# Mutating a minibinder against a DUF4258 domain-containing protein

The target is a DUF4258 domain-containing protein from Rhodospirillales.

Target sequence: MVDPKIFQRPVDLGRDLLRTDEAERVIRQRAADTKNVEFRLHAFDRMEEREEQEALNTEDALDILRTGFVLAAPEKARNGWKCKVVKNILGNRDAGVVTIILTDSGALRILTVEWEDW

Starting minibinder: SIEAYRRIRRELIEVIGELMAEFPENDEAVSRLREAEQAVREDLSFEALNTAIGFALHLAKVLYEQEEDEDVKEFLLSIRDRAKDLRERLLAAH

Predicted structure:
């Protein structure tokens, strides 16, 4: 049962503060349609800079956006809200996607895909 | 085994409870932690436990990065270690 999600108010992105649960909801809603997810040219550069044999790809990033968590407070940026979505990948690895929730469109701009091990 | 999952759930609920107790004035964290606790009380599946463990681990990381009190940071490192242990045990039981 997903009662609270069915009746939740639209998120106001013009405010001075965006809560983590609100950002998470907006990101999941937008990422449900792949056309809303815009990868910048260098989004995967962190995968190449690490001397690791496994690299996350576009499908991994979409999965993180759709099912992960926003736990750090979103940061107001010029064109939206900068957020990090984190997810536990099966095994001992955790990953994150740094994205901007664009305020002037219904899109997400993906800045970086990175490993989030702690 | 279901017994292993029940033990993992019990310990996870303890971890979640300790996080809430350490940050009682952080309304957002407490609210999110209560939801995570309820989720695993209602669902003993691998996916529910794995999700809640990951949630607790990453929330503790965020709190650790913001914290200046060395005793609280040490507490958060212990939460990290316990959450990682629970994740390893869950994977082994799965």
């Amino acid at each position: 049962m997903v009662d609270p999600k069915i009746f939740q108010r639209p998120v106001d992105l013009g405010r001075d503060l965006l809560r983590t649960d609100e950002a998470e909801r907006v990101i999941r809603q937008r990422a449900a349609d792949t056309k809303n997810v815009e990868f910048r040219l260098h989004a995967f550069d962190r995968m190449e800079e690490r001397e690791e044999q496994e690299a996350l790809n576009t499908e991994d990033a979409l999965d993180i956006l759709r099912t992960g968590f926003v736990l750090a407070a979103p940061e107001k940026a010029r064109n939206g809200w900068k957020c990090k979505v984190v997810k536990n990948i099966l095994g001992n690895r955790d990953a994150g996607v740094v994205t901007i929730i664009l305020t002037d469109s219904g899109a997400l701009r993906i800045l970086t895909v990175e490993w989030e091990d702690w | 085994s279901i017994e292993a999952y029940r033990r993992i759930r019990r310990e996870l609920i303890e971890v979640i409870g300790e996080l809430m107790a350490e940050f009682p004035e952080n309304d957002e964290a407490v609210s999110r932690l209560r939801e995570a606790e309820q989720a695993v009380r209602e669902d003993l599946s691998f996916e529910a436990l794995n999700t809640a463990i990951g949630f607790a681990l990453h929330l503790a990381k965020v709190l650790y990065e913001q914290e200046e009190d060395e005793d609280v940071k040490e507490f958060l490192l212990s939460i990290r270690d316990r959450a990682k242990d629970l994740r390893e045990r869950l994977l082994a039981a799965h």

All structures and binding outcomes here were predicted by computer, and none was measured.

## R80W/L91F

In the starting design, the first template, binder residue R80 rested against the target's W118, while L91, also on helix 4, touched the target's L90 and G91. Making both aromatic sharply decreased predicted affinity. The variant could not be placed reliably on the target. Either ring may have been too bulky, but the pair did not show which.

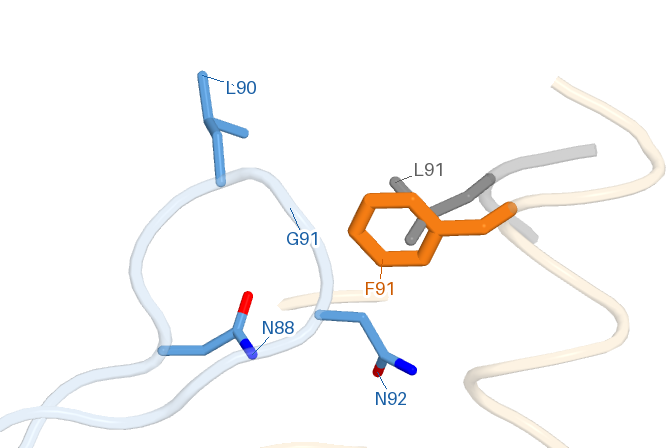
L91F beside target residues N88, L90, G91 and N92, with the old side chain gray, the new one orange and the target blue. Dashes in these pictures mark polar contacts in a single prediction; the discussion ignores those that don't recur across predictions.

## R80K

This variant swapped the arginine lying against the target's W118 for lysine. The score was essentially unchanged, and the template stayed. Lysine kept the contact, plausibly because it too offers the tryptophan ring a long chain with a positive tip.

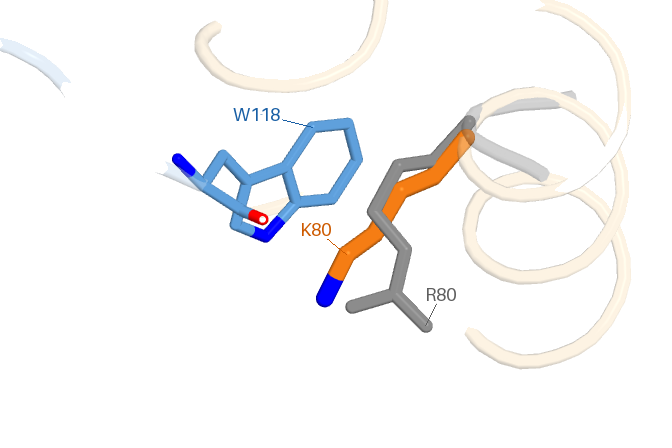
R80K next to the target's W118.

## R32A/R80L

R32, on binder helix 2, formed a salt bridge with the target's E24 and hydrogen bonds to its T20 and V70 backbone. It became alanine, while R80, beside the target's W118, became leucine. The variant was far inferior by the score. No dependable binding mode emerged. Alanine cannot make R32's polar bonds and leucine lacks R80's charge, so either loss could have mattered.

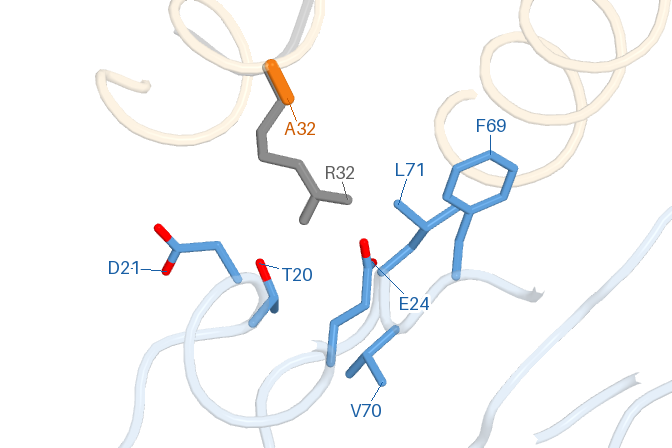
R32A, overlaid on the earlier design's pose, near target residues T20, E24 and V70.

## H58M

On binder helix 3, H58 lay against the target's V86 and D94 and hydrogen-bonded to the latter. With methionine there, predicted affinity increased, and this variant became the template. M58 touched both residues without the hydrogen bond. A flexible, nonpolar side chain probably fitted the strand surface around V86 well enough to outweigh that loss.

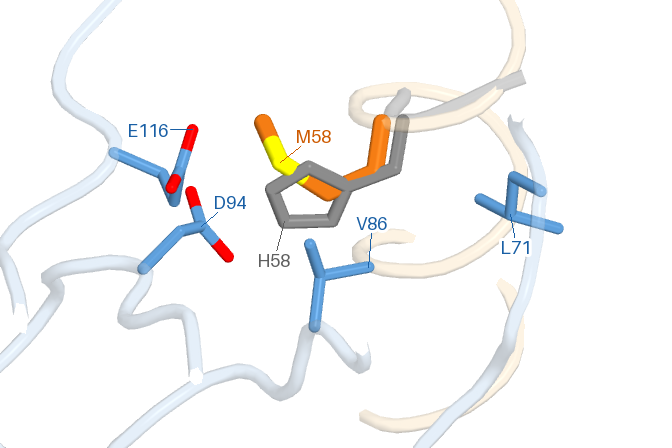
H58M among target residues L71, V86, D94 and E116.

## A60F/R87A

The binder's A60 touched the target's W118, and its R87 contacted the target's N88 and N92 while forming a salt bridge with D94. Enlarging the first and trimming the second was expected to hurt badly. The prediction gave no trustworthy complex. Crowding of W118 and loss of the salt bridge were both possible causes.

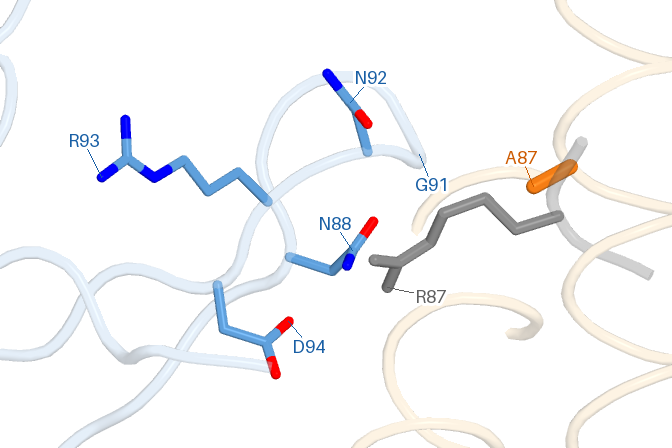
R87A near target residues N88, N92 and D94.

## L57V/L76K

Binder L57 sat against the target's W118, which L76 only grazed. Changing them to valine and lysine produced a large drop in predicted affinity. V57 just brushed the target's D94, and K76 made no lasting contact. The binder's A60 also lost W118, and K61 lost its salt bridge to the target's E116. Despite some new contacts, including with the target's L71, the pair seemed to disturb the tryptophan's seat.

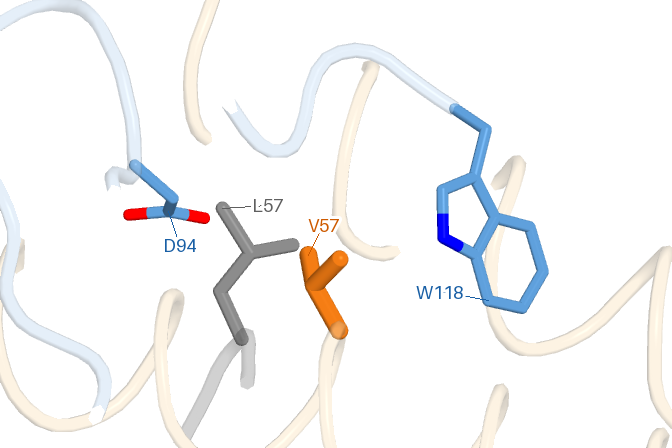
L57V with target residues D94 and W118.

## R80W

Here tryptophan alone replaced the binder arginine that leaned on the target's W118. By the score, the variant was far inferior to the template. It had no credible docked arrangement, so R80W was damaging even without L91F. A broad, neutral ring apparently could not stand in for a slender cation.

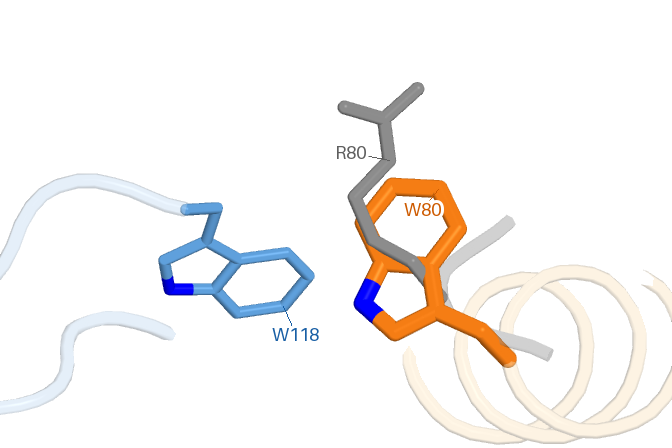
R80W beside the target's W118.

## K61F

K61, on binder helix 3, formed a salt bridge with the target's E116, hydrogen-bonded to its backbone and touched W118. Phenylalanine at this position decreased predicted affinity. The ring still met W118 but made neither bond to E116, suggesting that nonpolar contact covered only part of the lysine's job.

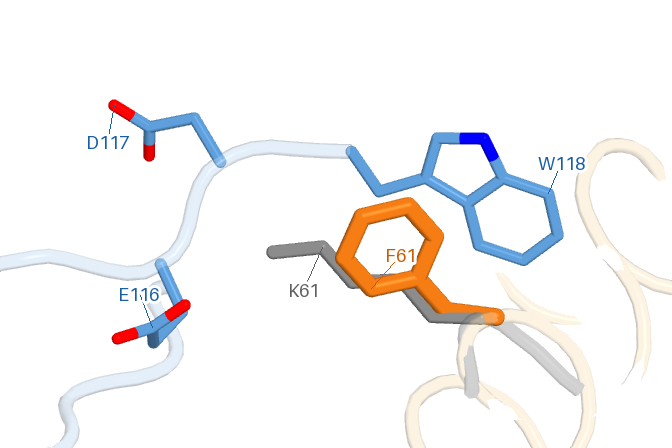
K61F facing target residues E116, D117 and W118.

## M58E/L76F

The template's M58 covered the target's V86 and D94, and its L76 lay at the fringe of W118. Glutamate and phenylalanine in their places were expected to hurt severely. The model found no convincing way to dock the variant. A negative charge beside D94 could be repelled, though the effect of F76 could not be separated out.

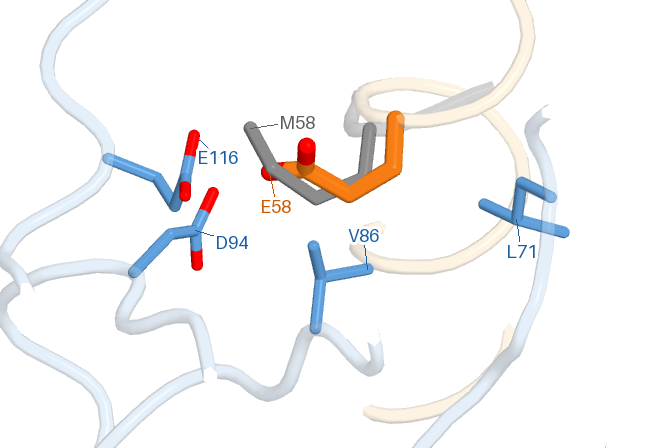
M58E near target residues L71, V86, D94 and E116.

## K84S/L91V

Binder K84 hydrogen-bonded to the backbone of the target's W118, and L91 now rested on the target's N92. When both were shortened, predicted affinity fell steeply. S84 had no consistent contact and V91 only skimmed the target's G91, although the binder's E28 gained a hydrogen bond to the target's D21 backbone. Lost reach at either mutated position might explain the decline.

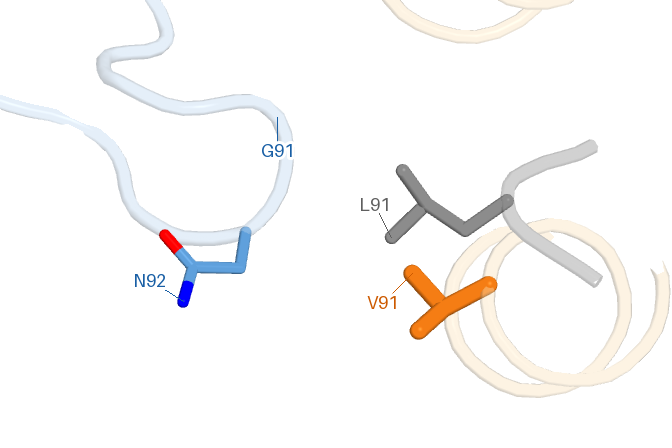
L91V beside target residues G91 and N92.

## L91Q

The binder leucine touching the target's N92 was next changed to glutamine. Predicted affinity held about level, and the template was kept. Q91 hydrogen-bonded to the backbone of the target's G91. This loop seemed to accept a polar bond as a fair trade for nonpolar contact.

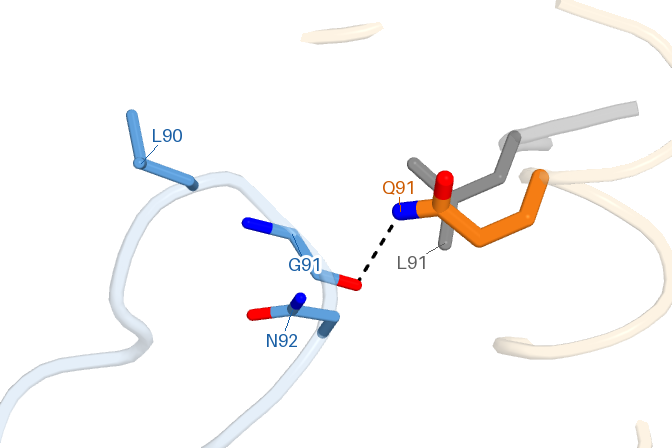
Target residues L90, G91 and N92 around L91Q.

## K61D

Aspartate reversed the charge of binder K61, which bonded to the target's E116 and lay against W118. The result was far inferior by the score. No reliable complex was predicted. A short acidic side chain facing the target's E116 and D117 probably turned attraction into repulsion.

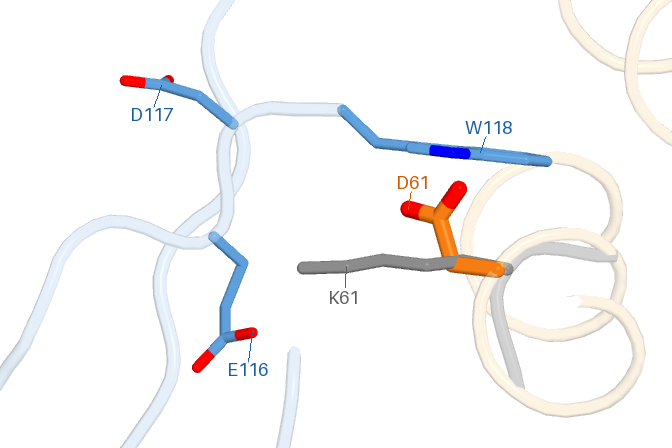
K61D, superimposed on the earlier design's pose, with target residues E116, D117 and W118.

## K84R

This mutation put arginine in place of the binder lysine that reached the backbone of the target's W118. It was expected neither to help nor to hurt appreciably, and was not carried forward. R84 preserved the hydrogen bond, so either long, basic donor appeared adequate.

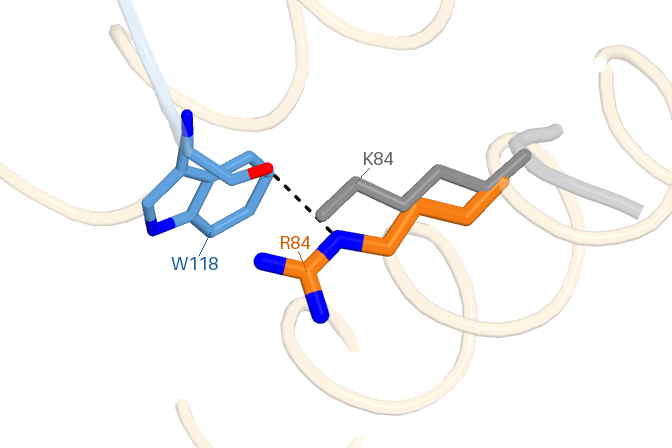
K84R alongside the target's W118.

## R80Q

Glutamine, polar but uncharged, replaced binder R80 at the target's W118. Predicted affinity decreased greatly. Q80 no longer held on to the target, the binder's L57 and A60 lost W118, and K61 lost its salt bridge to the target's E116. New hydrogen bonds to the target's D21 and N92 did not compensate. Since lysine was tolerated and tryptophan was not, a positive charge here likely steadied W118, perhaps through cation–π attraction.

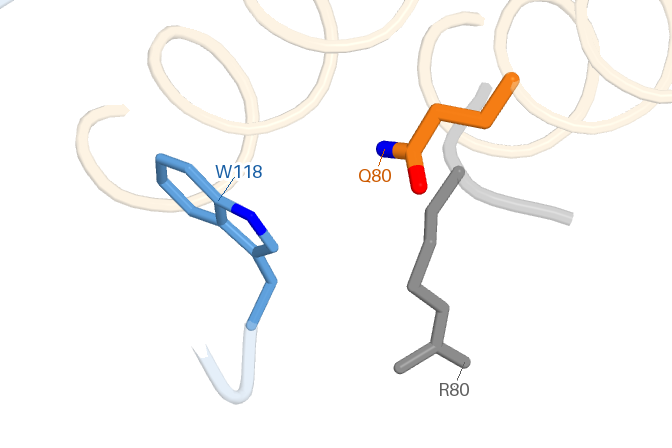
R80Q and the target's W118.

## K61H

Histidine was tried in place of binder K61, the partner of the target's E116 and W118. This variant was inferior by the score. H61 kept W118 but lost both bonds to E116, while the binder's M58 picked up the target's F69 and K87. Like phenylalanine, the shorter and mostly neutral histidine seemed unable to supply the charge that E116 favored.

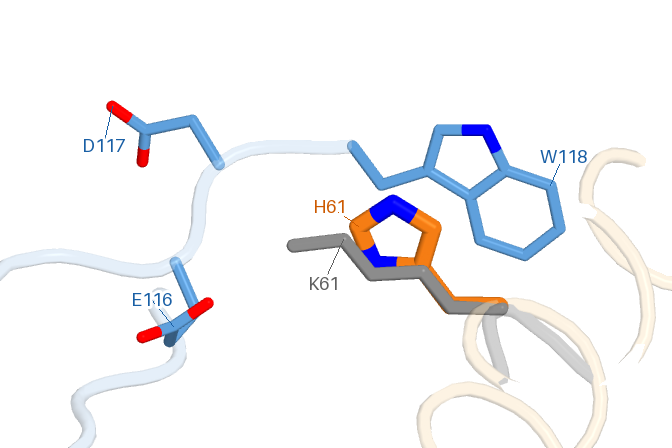
K61H near target residues E116, D117 and W118.

## A29V/G54F

Neither A29 on binder helix 2 nor G54 on helix 3 was in regular contact with the target. Replacing them with valine and phenylalanine strongly increased predicted affinity, and the variant became the template.

V29 remained out of contact, whereas F54 spread across the target's F69, V86, K87, N88 and D94. The binder's R32 and M58 gained the target's L71, and the L57 backbone hydrogen-bonded to W118. R32 gave up its bond to the target's T20, and binder T51 left F69. The new ring plausibly filled space left empty by glycine, but neither mutation was tested alone, so V29 may also have contributed.

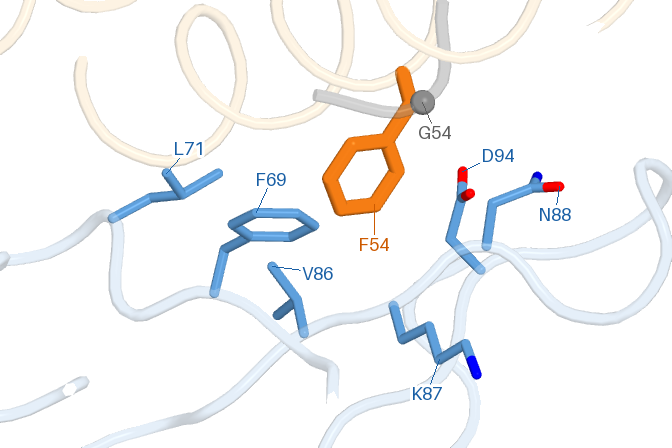
G54F against target residues F69, L71, V86, K87, N88 and D94.

## The resulting design

The best design combined A29V/G54F/H58M. It was far superior to the start by the score, and its interface was predicted with confidence.

Final sequence: SIEAYRRIRRELIEVIGELMAEFPENDEVVSRLREAEQAVREDLSFEALNTAIFFALMLAKVLYEQEEDEDVKEFLLSIRDRAKDLRERLLAAH

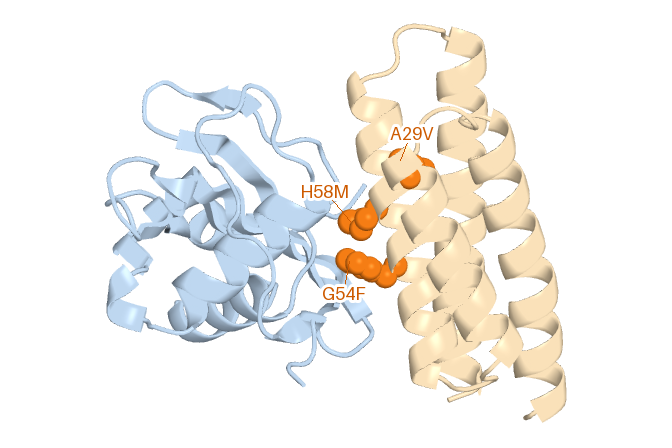
The whole final complex, with the target pale blue, the binder pale orange and the side chains that differ from the start as orange spheres.

## What this target wants from a binder

The predictions favored nonpolar coverage of the target's F69, L71 and V86, supplied by F54, F55, M58, L59 and V62 on binder helix 3. Methionine outperformed histidine at 58, and the large gain that accompanied F54 came together with V29.

They also favored enclosing the target's W118 with binder L57, A60 and Y64 and with long, positive side chains. Arginine or lysine served at binder positions 80 and 84, and lysine was the best residue tried at 61, where it paired with the target's E116. Binder R32 and R87 formed further salt bridges to the target's E24 and D94, although neither was mutated alone. Binder position 91 accepted leucine or glutamine.

The clearest changes to avoid, by these predictions, were neutral replacements at binder positions 61 and 80 and an acid at 61. Shortening 32, 57, 84, 87 or 91, enlarging 60, altering 76, or placing an acid at 58 or a ring at 91 also warranted caution, but each fared poorly only as part of a pair.